# Fitting a nanobody to a charged helical surface

How do you grip a surface where long, charged side chains surround a small hydrophobic patch? The patch offers something to bury, but covering it also takes water away from nearby charges, which then need new partners. That is the problem at this mostly helical, arginine-rich site on a Sphingomonas nucleotidyltransferase substrate binding protein (TIGR01987 family).

Target sequence: MPHSDDLATPRWRQRLDEYARALVLLRCTDAIRRARPLTEAEEAGLIQFFNLTAELGWKTMALRLRSDGIDVPAAPLPAIRGAMRAGLIEDGDRWAAAIERRNRMAHVYDPAAFAALAVDIPGRFLSLFDALPGRMM

Starting nanobody: QVQLVESGGGLVQAGGSLRLSCAASGFTVEDYDMAWYRQAPGKEREWVAAIYSGNGATKYADSVKGRFTISRDNAKNTVYLQMNSLKPEDTAVYYCYVGIDGPYWGQGTQVTVSA

Folding the sequences together gives this model.
């Protein structure tokens, strides 16, 4: 069932709404991390919300480019490069870094990798993720 | 402009201790998560320890837990790595790190632990 009264809402806008919800969850979990030690379940949640936000980000870029008639392969790096060329994002290197981190976390639980990612979330990745909605509109 | 300058490396015998310093400028160390990494020749740079903004909670790689301590002195805008009970496998260049938009690394300080 649609969650919106506007069934003509573009697909990229629907994906951006999912992105925004994932980003809220990531930000909230990171705020908890800075206030107290996380449980193991919360650590897993932090990583999952990071991975989801990164994934929804490049998918939003790809759909946004398609809505402008620009065809890119359905893959993270081509979508990011296309978004850069179209002027939709300004920091493709940080987006590529976010995808690389997602890829490292997707298949193997590694406490050192989690700790390294957590250090980068508030300073490197949250500001990157915050910028996307304004650029897509 | 963000700058990180490491110091305190050197040659030490196994079982010895060193304290590394990371003097930061262009930002306040209390406001950001900061980390130490190390890189041995021919290996990938690996995370060693982190200290979090706010409450100052710390985390350590399993290989150094119980031997290394990360700390900070907010008045000096400096982060430290106290390394005790050093082993030859701790031999590496040690880098201080902060993520502010992009990654910022110091130039590194060499630690060499002889048998």
């Amino acid at each position: 069932m649609p969650h919106s009264d506007d069934l003509a809402t573009p697909r990229w806008r629907q994906r951006l709404d999912e992105y925004a919800r994932a980003l809220v969850l990531l930000r909230c979990t990171d705020a908890i991390r800075r206030a107290r030690p996380l449980t193991e379940a919360e650590e897993a949640g932090l990583i999952q919300f990071f991975n989801l936000t990164a994934e929804l980000g490049w998918k939003t870029m790809a759909l946004r480019l398609r809505s402008d008639g620009i065809d890119v392969p359905a893959a993270p790096l081509p979508a990011i490069r296309g978004a850069m060329r179209a002027g939709l994002i300004e920091d493709g290197d940080r987006w590529a870094a976010a995808i690389e981190r997602r890829n490292r976390m997707a298949h193997v639980y590694d406490p050192a990798a989690f700790a390294a990612l957590a250090v980068d979330i508030p300073g490197r990745f949250l500001s990157l993720f915050d910028a996307l909605p304004g650029r897509m509109m | 402009q963000v700058q990180l300058v490491e110091s305190g490396g050197g040659l030490v015998q196994a079982g010895g201790s060193l304290r590394l310093s990371c003097a930061a400028s262009g930002f306040t160390v209390e406001d950001y998560d900061m980390a130490w990494y190390r890189q041995a020749p021919g290996k990938e740079r690996e995370w060693v320890a982190a200290i979090y903004s706010g409450n100052g909670a710390t985390k350590y790689a399993d290989s150094v837990k119980g031997r290394f301590t990360i700390s900070r002195d907010n008045a000096k805008n400096t982060v430290y790595l106290q390394m005790n009970s050093l082993k030859p496998e701790d031999t590496a260049v040690y880098y201080c790190y902060v993520g502010i938009d992009g990654p910022y690394w110091g130039q590194g300080t060499q630690v060499t632990v002889s048998a």

All structures and outcomes here come from computational prediction, with nothing measured. Numbering runs sequentially along each chain rather than by an antibody scheme. Mutations are always in the binder, and each variant is built on and compared with the reference, the best design so far.

1. The D33V variant probably binds the target much worse. In CDR1, the binder's D33 forms a salt bridge with the target's R33 and rests against its V119. Valine might suit the hydrophobic neighbor, but it offers the arginine nothing, and no reliable bound arrangement emerges.

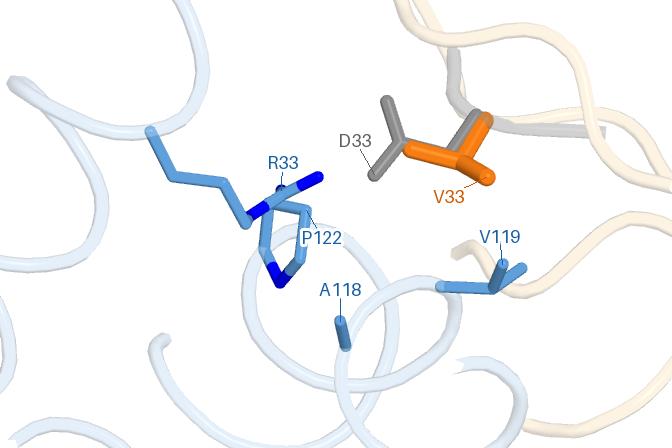
D33V overlaid on the earlier design's pose near target R33 and V119, with the old side chain gray, the new one orange and target residues blue. Dashes in these pictures mark polar contacts in a single prediction; a bond that most other predictions lack is treated as absent in the text.

2. Against the target, the D33N form is predicted to perform far worse than the reference. Asparagine keeps aspartate's shape and can hydrogen bond, yet the binder's placement is again uncertain. This suggests that target R33 needs a negative partner.

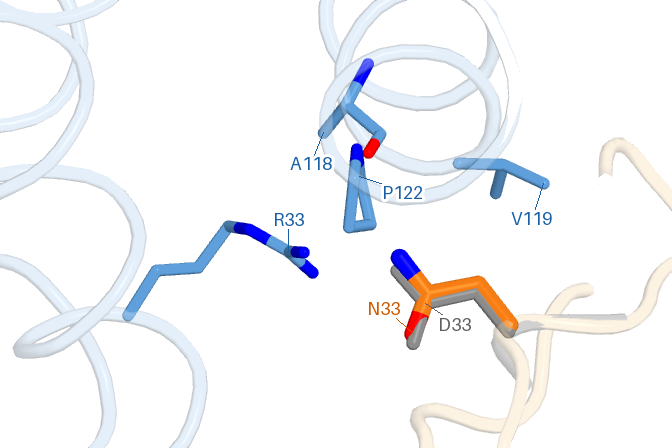
D33N overlaid on the earlier pose, near target R33 and V119.

3. In this binder, G99L sharply reduces predicted binding. G99, in CDR3, only grazes target D120, G123 and R124. With leucine there is no convincing complex, perhaps because a side chain crowds this close approach.

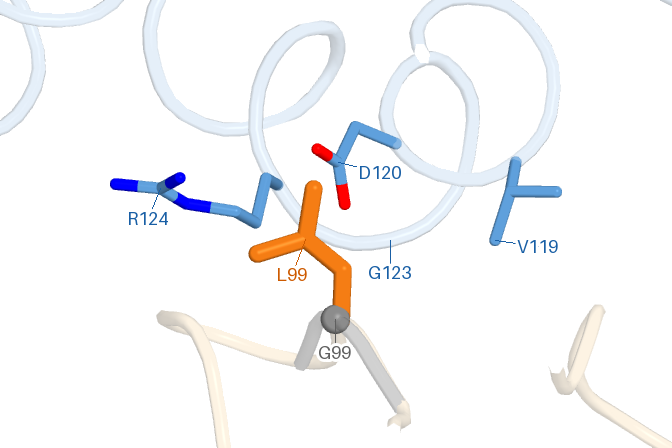
G99L overlaid on the earlier pose, near target D120, G123 and R124.

4. With D101K, the binder is expected to bind much more tightly, and this becomes the reference. The CDR3 aspartate had a salt bridge to target R94 and a hydrogen bond to S127. Lysine gives these up, lies against R94 and keeps the backbone-to-backbone hydrogen bond with target G123. Its backbone also bonds to target R124, while binder K59 settles against target A115. A positive charge beside arginine looks unpromising, so better packing and backbone fit presumably outweigh the cost.

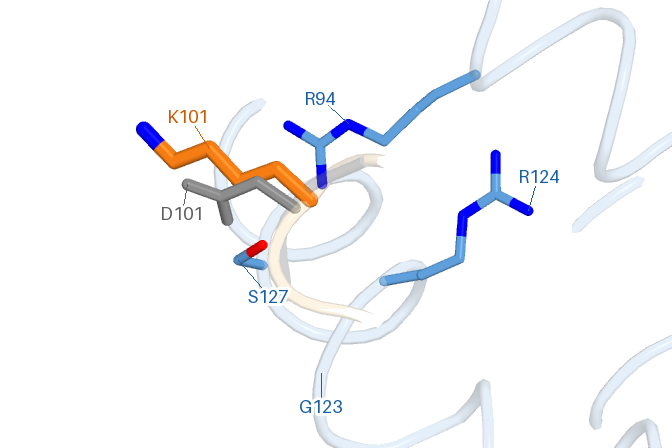
D101K with target R94, G123, R124 and S127.

5. As for I100F, the binder ends up binding far worse in the prediction. This CDR3 isoleucine skims target G123 and R124, and phenylalanine skims only G123. Binder G99 gains a backbone hydrogen bond with R124, but the contacts that K101 and K59 just acquired disappear. The ring may unsettle the loop.

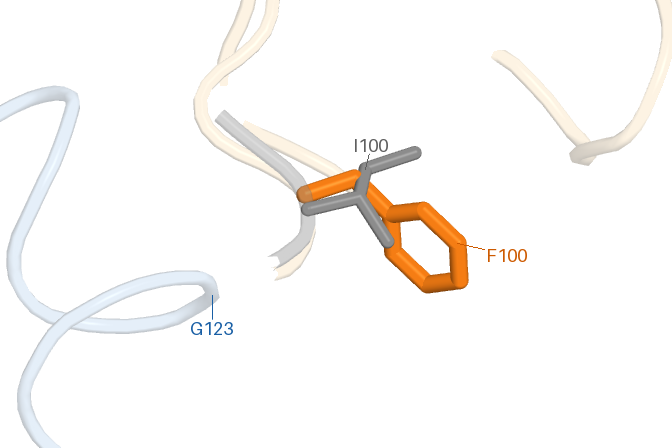
I100F beside target G123.

6. The G99H variant probably binds much worse. Histidine is more polar than leucine, but it too leaves the binder without a dependable position. Both results suggest that the glycine facing target D120, G123 and R124 matters for its small size or backbone freedom.

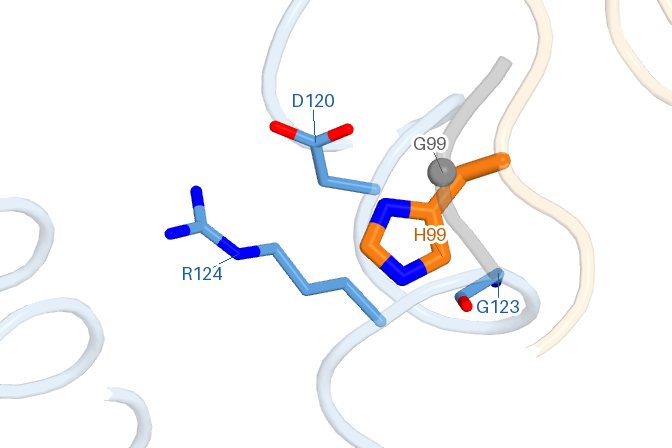
G99H with target D120, G123 and R124.

7. Against the target, the I100V form is predicted to perform worse than the reference. Valine is just one carbon smaller and keeps the same light touch on target G123 and R124. The contacts do not explain the loss.

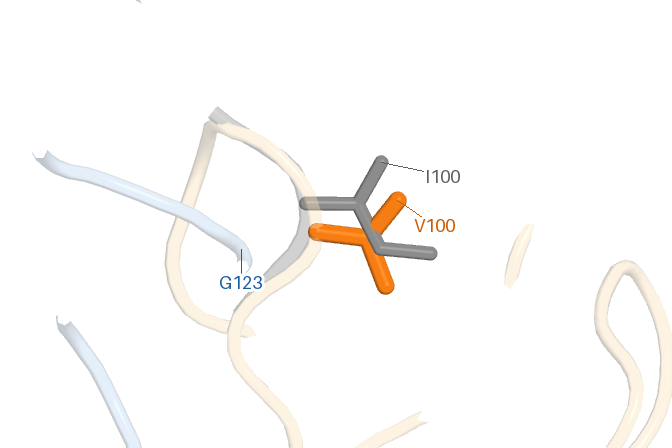
I100V beside target G123.

8. In this binder, Y97R greatly weakens predicted binding. Y97, at the base of CDR3, lies against target V119 and D120 and hydrogen bonds to D120. Arginine could in principle pair with that aspartate, but it lacks the aromatic ring, and no trustworthy complex results.

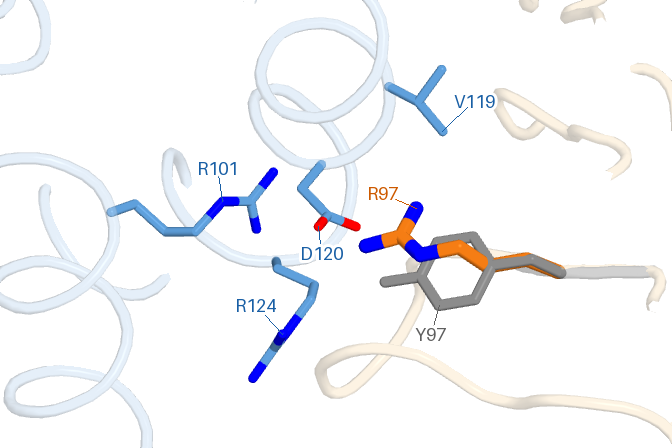
Y97R overlaid on the earlier pose, near target R101, V119, D120 and R124.

9. With S53T, the binder is expected to bind about as tightly, so the reference stays. Serine and threonine at this CDR2 position both just brush target R34. The extra methyl group seems to be tolerated without adding anything.

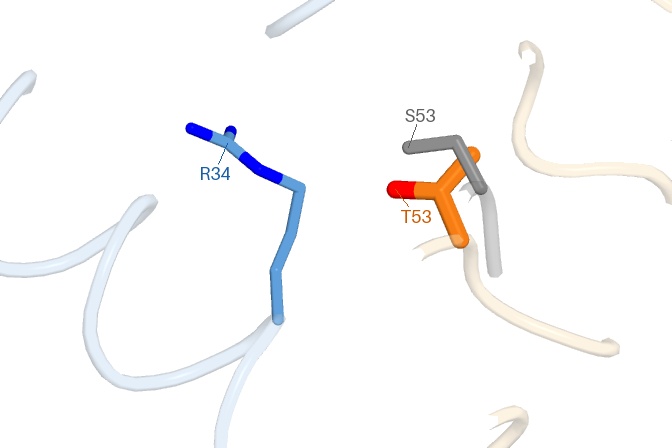
S53T beside target R34.

10. As for A35F, predicted binding ends up far worse. The binder's A35, in CDR1, sits against target V119. Phenylalanine leaves the docking unresolved, probably because a space that fits a methyl group cannot hold a ring.

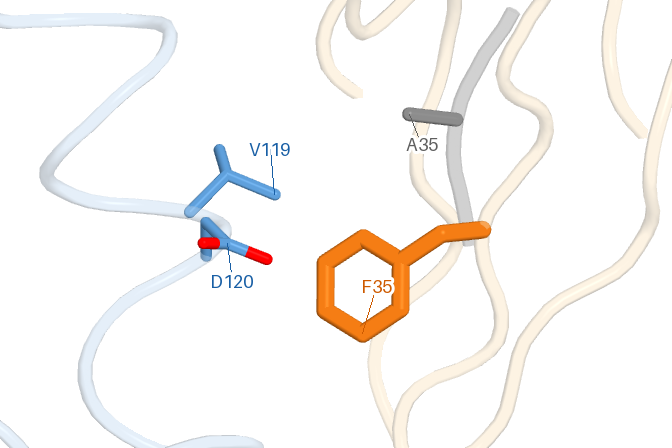
A35F with target V119 and D120.

11. The Y97D variant probably binds much worse. It removes the ring that covers target V119 and D120, and would put a negative charge near D120. The prediction finds no secure way to seat it.

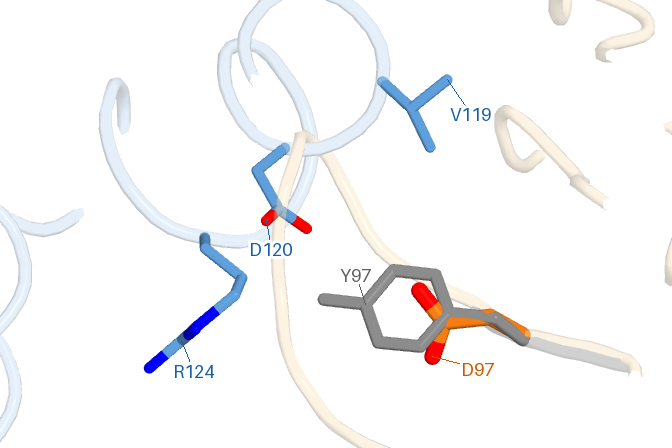
Y97D overlaid on the earlier pose, near target V119, D120 and R124.

12. Against the target, the N55D form is predicted to fall far below the reference. N55, in CDR2, lightly touches target R34 and A35, whereas aspartate holds no consistent contact despite the nearby arginine. Losing the amide's hydrogen bond donor may matter, though such faint contacts leave the cause unclear.

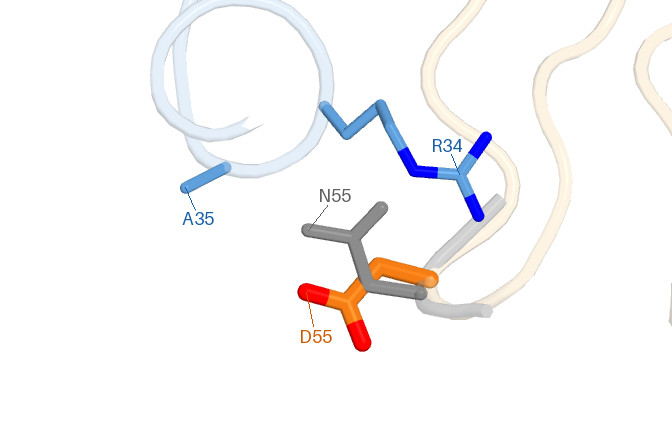
N55D with target R34 and A35.

13. In this binder, P103L cuts predicted binding sharply. The CDR3 proline leans on target R124. Leucine is also hydrophobic but gives no well-defined complex, hinting that proline's constraint on the backbone matters.

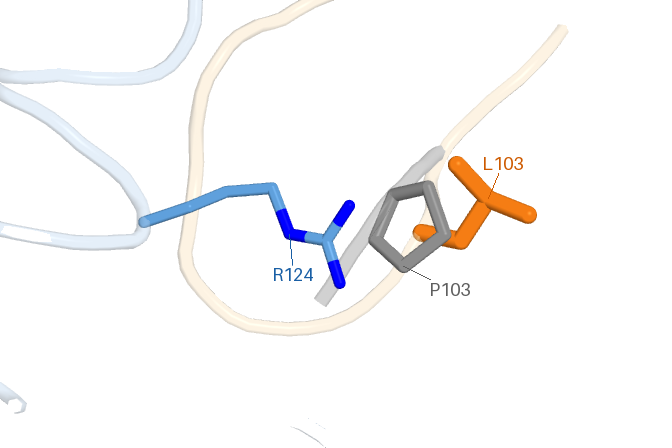
P103L overlaid on the earlier pose, beside target R124.

14. With Y97A, the binder is expected to bind much less tightly. Alanine can neither cover target V119 nor hydrogen bond to D120, and the binding geometry becomes uncertain. Positive, negative and small replacements all lose, pointing to tyrosine's combination of ring and hydroxyl.

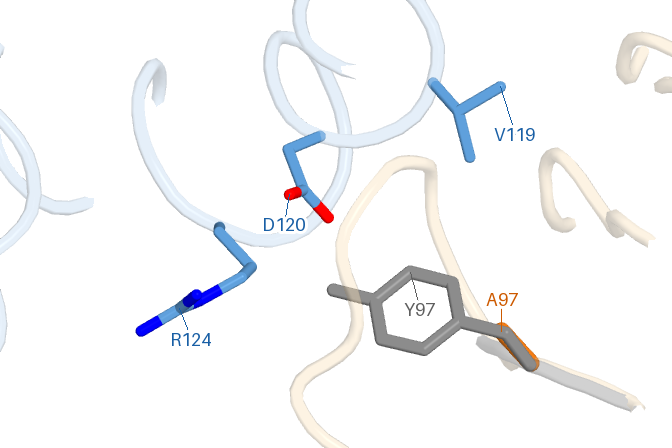
Y97A overlaid on the earlier pose, near target V119, D120 and R124.

15. As for D33N, S53D and G102D together, the binder ends up with better predicted binding and becomes the reference. N33 trades its salt bridge for a hydrogen bond to target R33, stays against V119 and bonds to the backbone of target A118 and V119. Where serine only brushed target R34, D53 lies against it and forms salt bridges with both R33 and R34. D102 in CDR3, like the glycine before it, hardly meets target R124, and framework W47 picks up contact with target A116.

D33N alone lost heavily in the starting design. Plausibly, D53 now supplies the charge that R33 needs, freeing position 33 to bond with the target's backbone. K101 is also present this time, however, and no variant isolates the source of the gain.

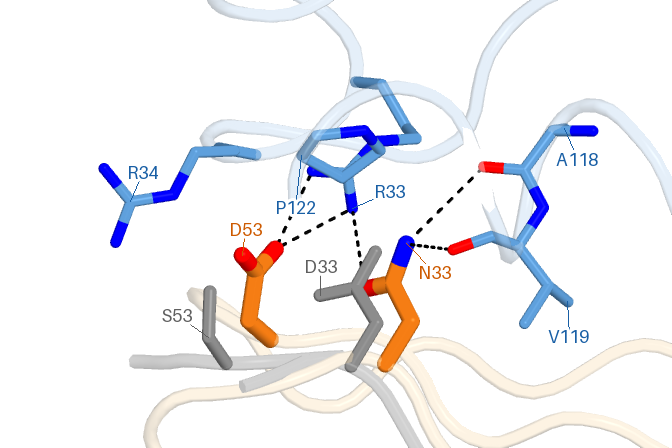
D33N and S53D with target R33, R34, A118 and V119.

16. The P103R variant probably binds much worse. Arginine still lies against target R124, but brings a like charge close to it. Binder Y52 gains contact with target A118 and a hydrogen bond to the A115 backbone, evidently too little to offset the likely repulsion and loss of rigidity.

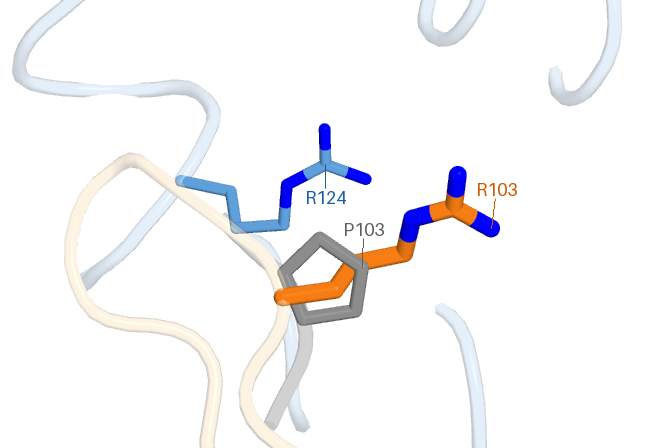
P103R beside target R124.

17. Against the target, the P103Y form is predicted to perform worse than the reference. Tyrosine rests on target R124 and hydrogen bonds to it, and Y52 makes the same gains as with P103R. However, binder N55 loses the hydrogen bond it has in the reference to the backbone of target A35. With every replacement losing, proline probably contributes by shaping the loop.

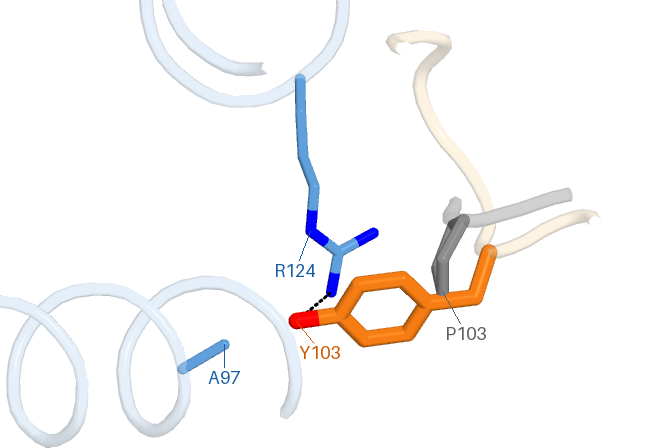
P103Y with target A97 and R124.

The best design overall is variant 15, which carries D33N, S53D, D101K and G102D. It has a confidently modelled interface and is predicted to bind far better than the starting nanobody.

Final sequence: QVQLVESGGGLVQAGGSLRLSCAASGFTVEDYNMAWYRQAPGKEREWVAAIYDGNGATKYADSVKGRFTISRDNAKNTVYLQMNSLKPEDTAVYYCYVGIKDPYWGQGTQVTVSA

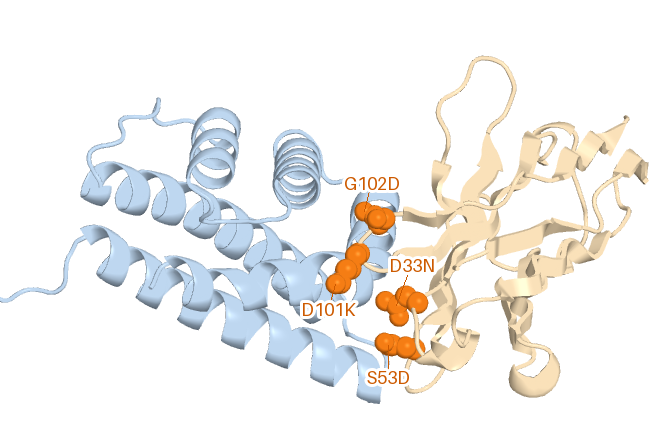
The final complex, with the target pale blue, the binder pale orange and side chains that differ from the start as orange spheres.

So what does this target want? The predictions favor a close fit around its V119, made by the binder's small A35, aromatic Y52 and Y97, and N33, with Y97 also hydrogen bonding to target D120. Framework W47 covers the target's A112, A115 and A116, while binder K59 pairs with target E43.

At target R33 and R34, the predictions favor a nearby acid, supplied by binder D53, alongside neutral amides at 33 and 55 that hydrogen bond to the target's backbone. In CDR3, they favor glycine at 99, isoleucine at 100, proline at 103 and lysine at 101, which lies along target R94 despite the like charge.

They argue against adding bulk at binder positions 35, 99 or 100, replacing Y97 or P103, making position 55 acidic, or leaving target R33 without a negative partner.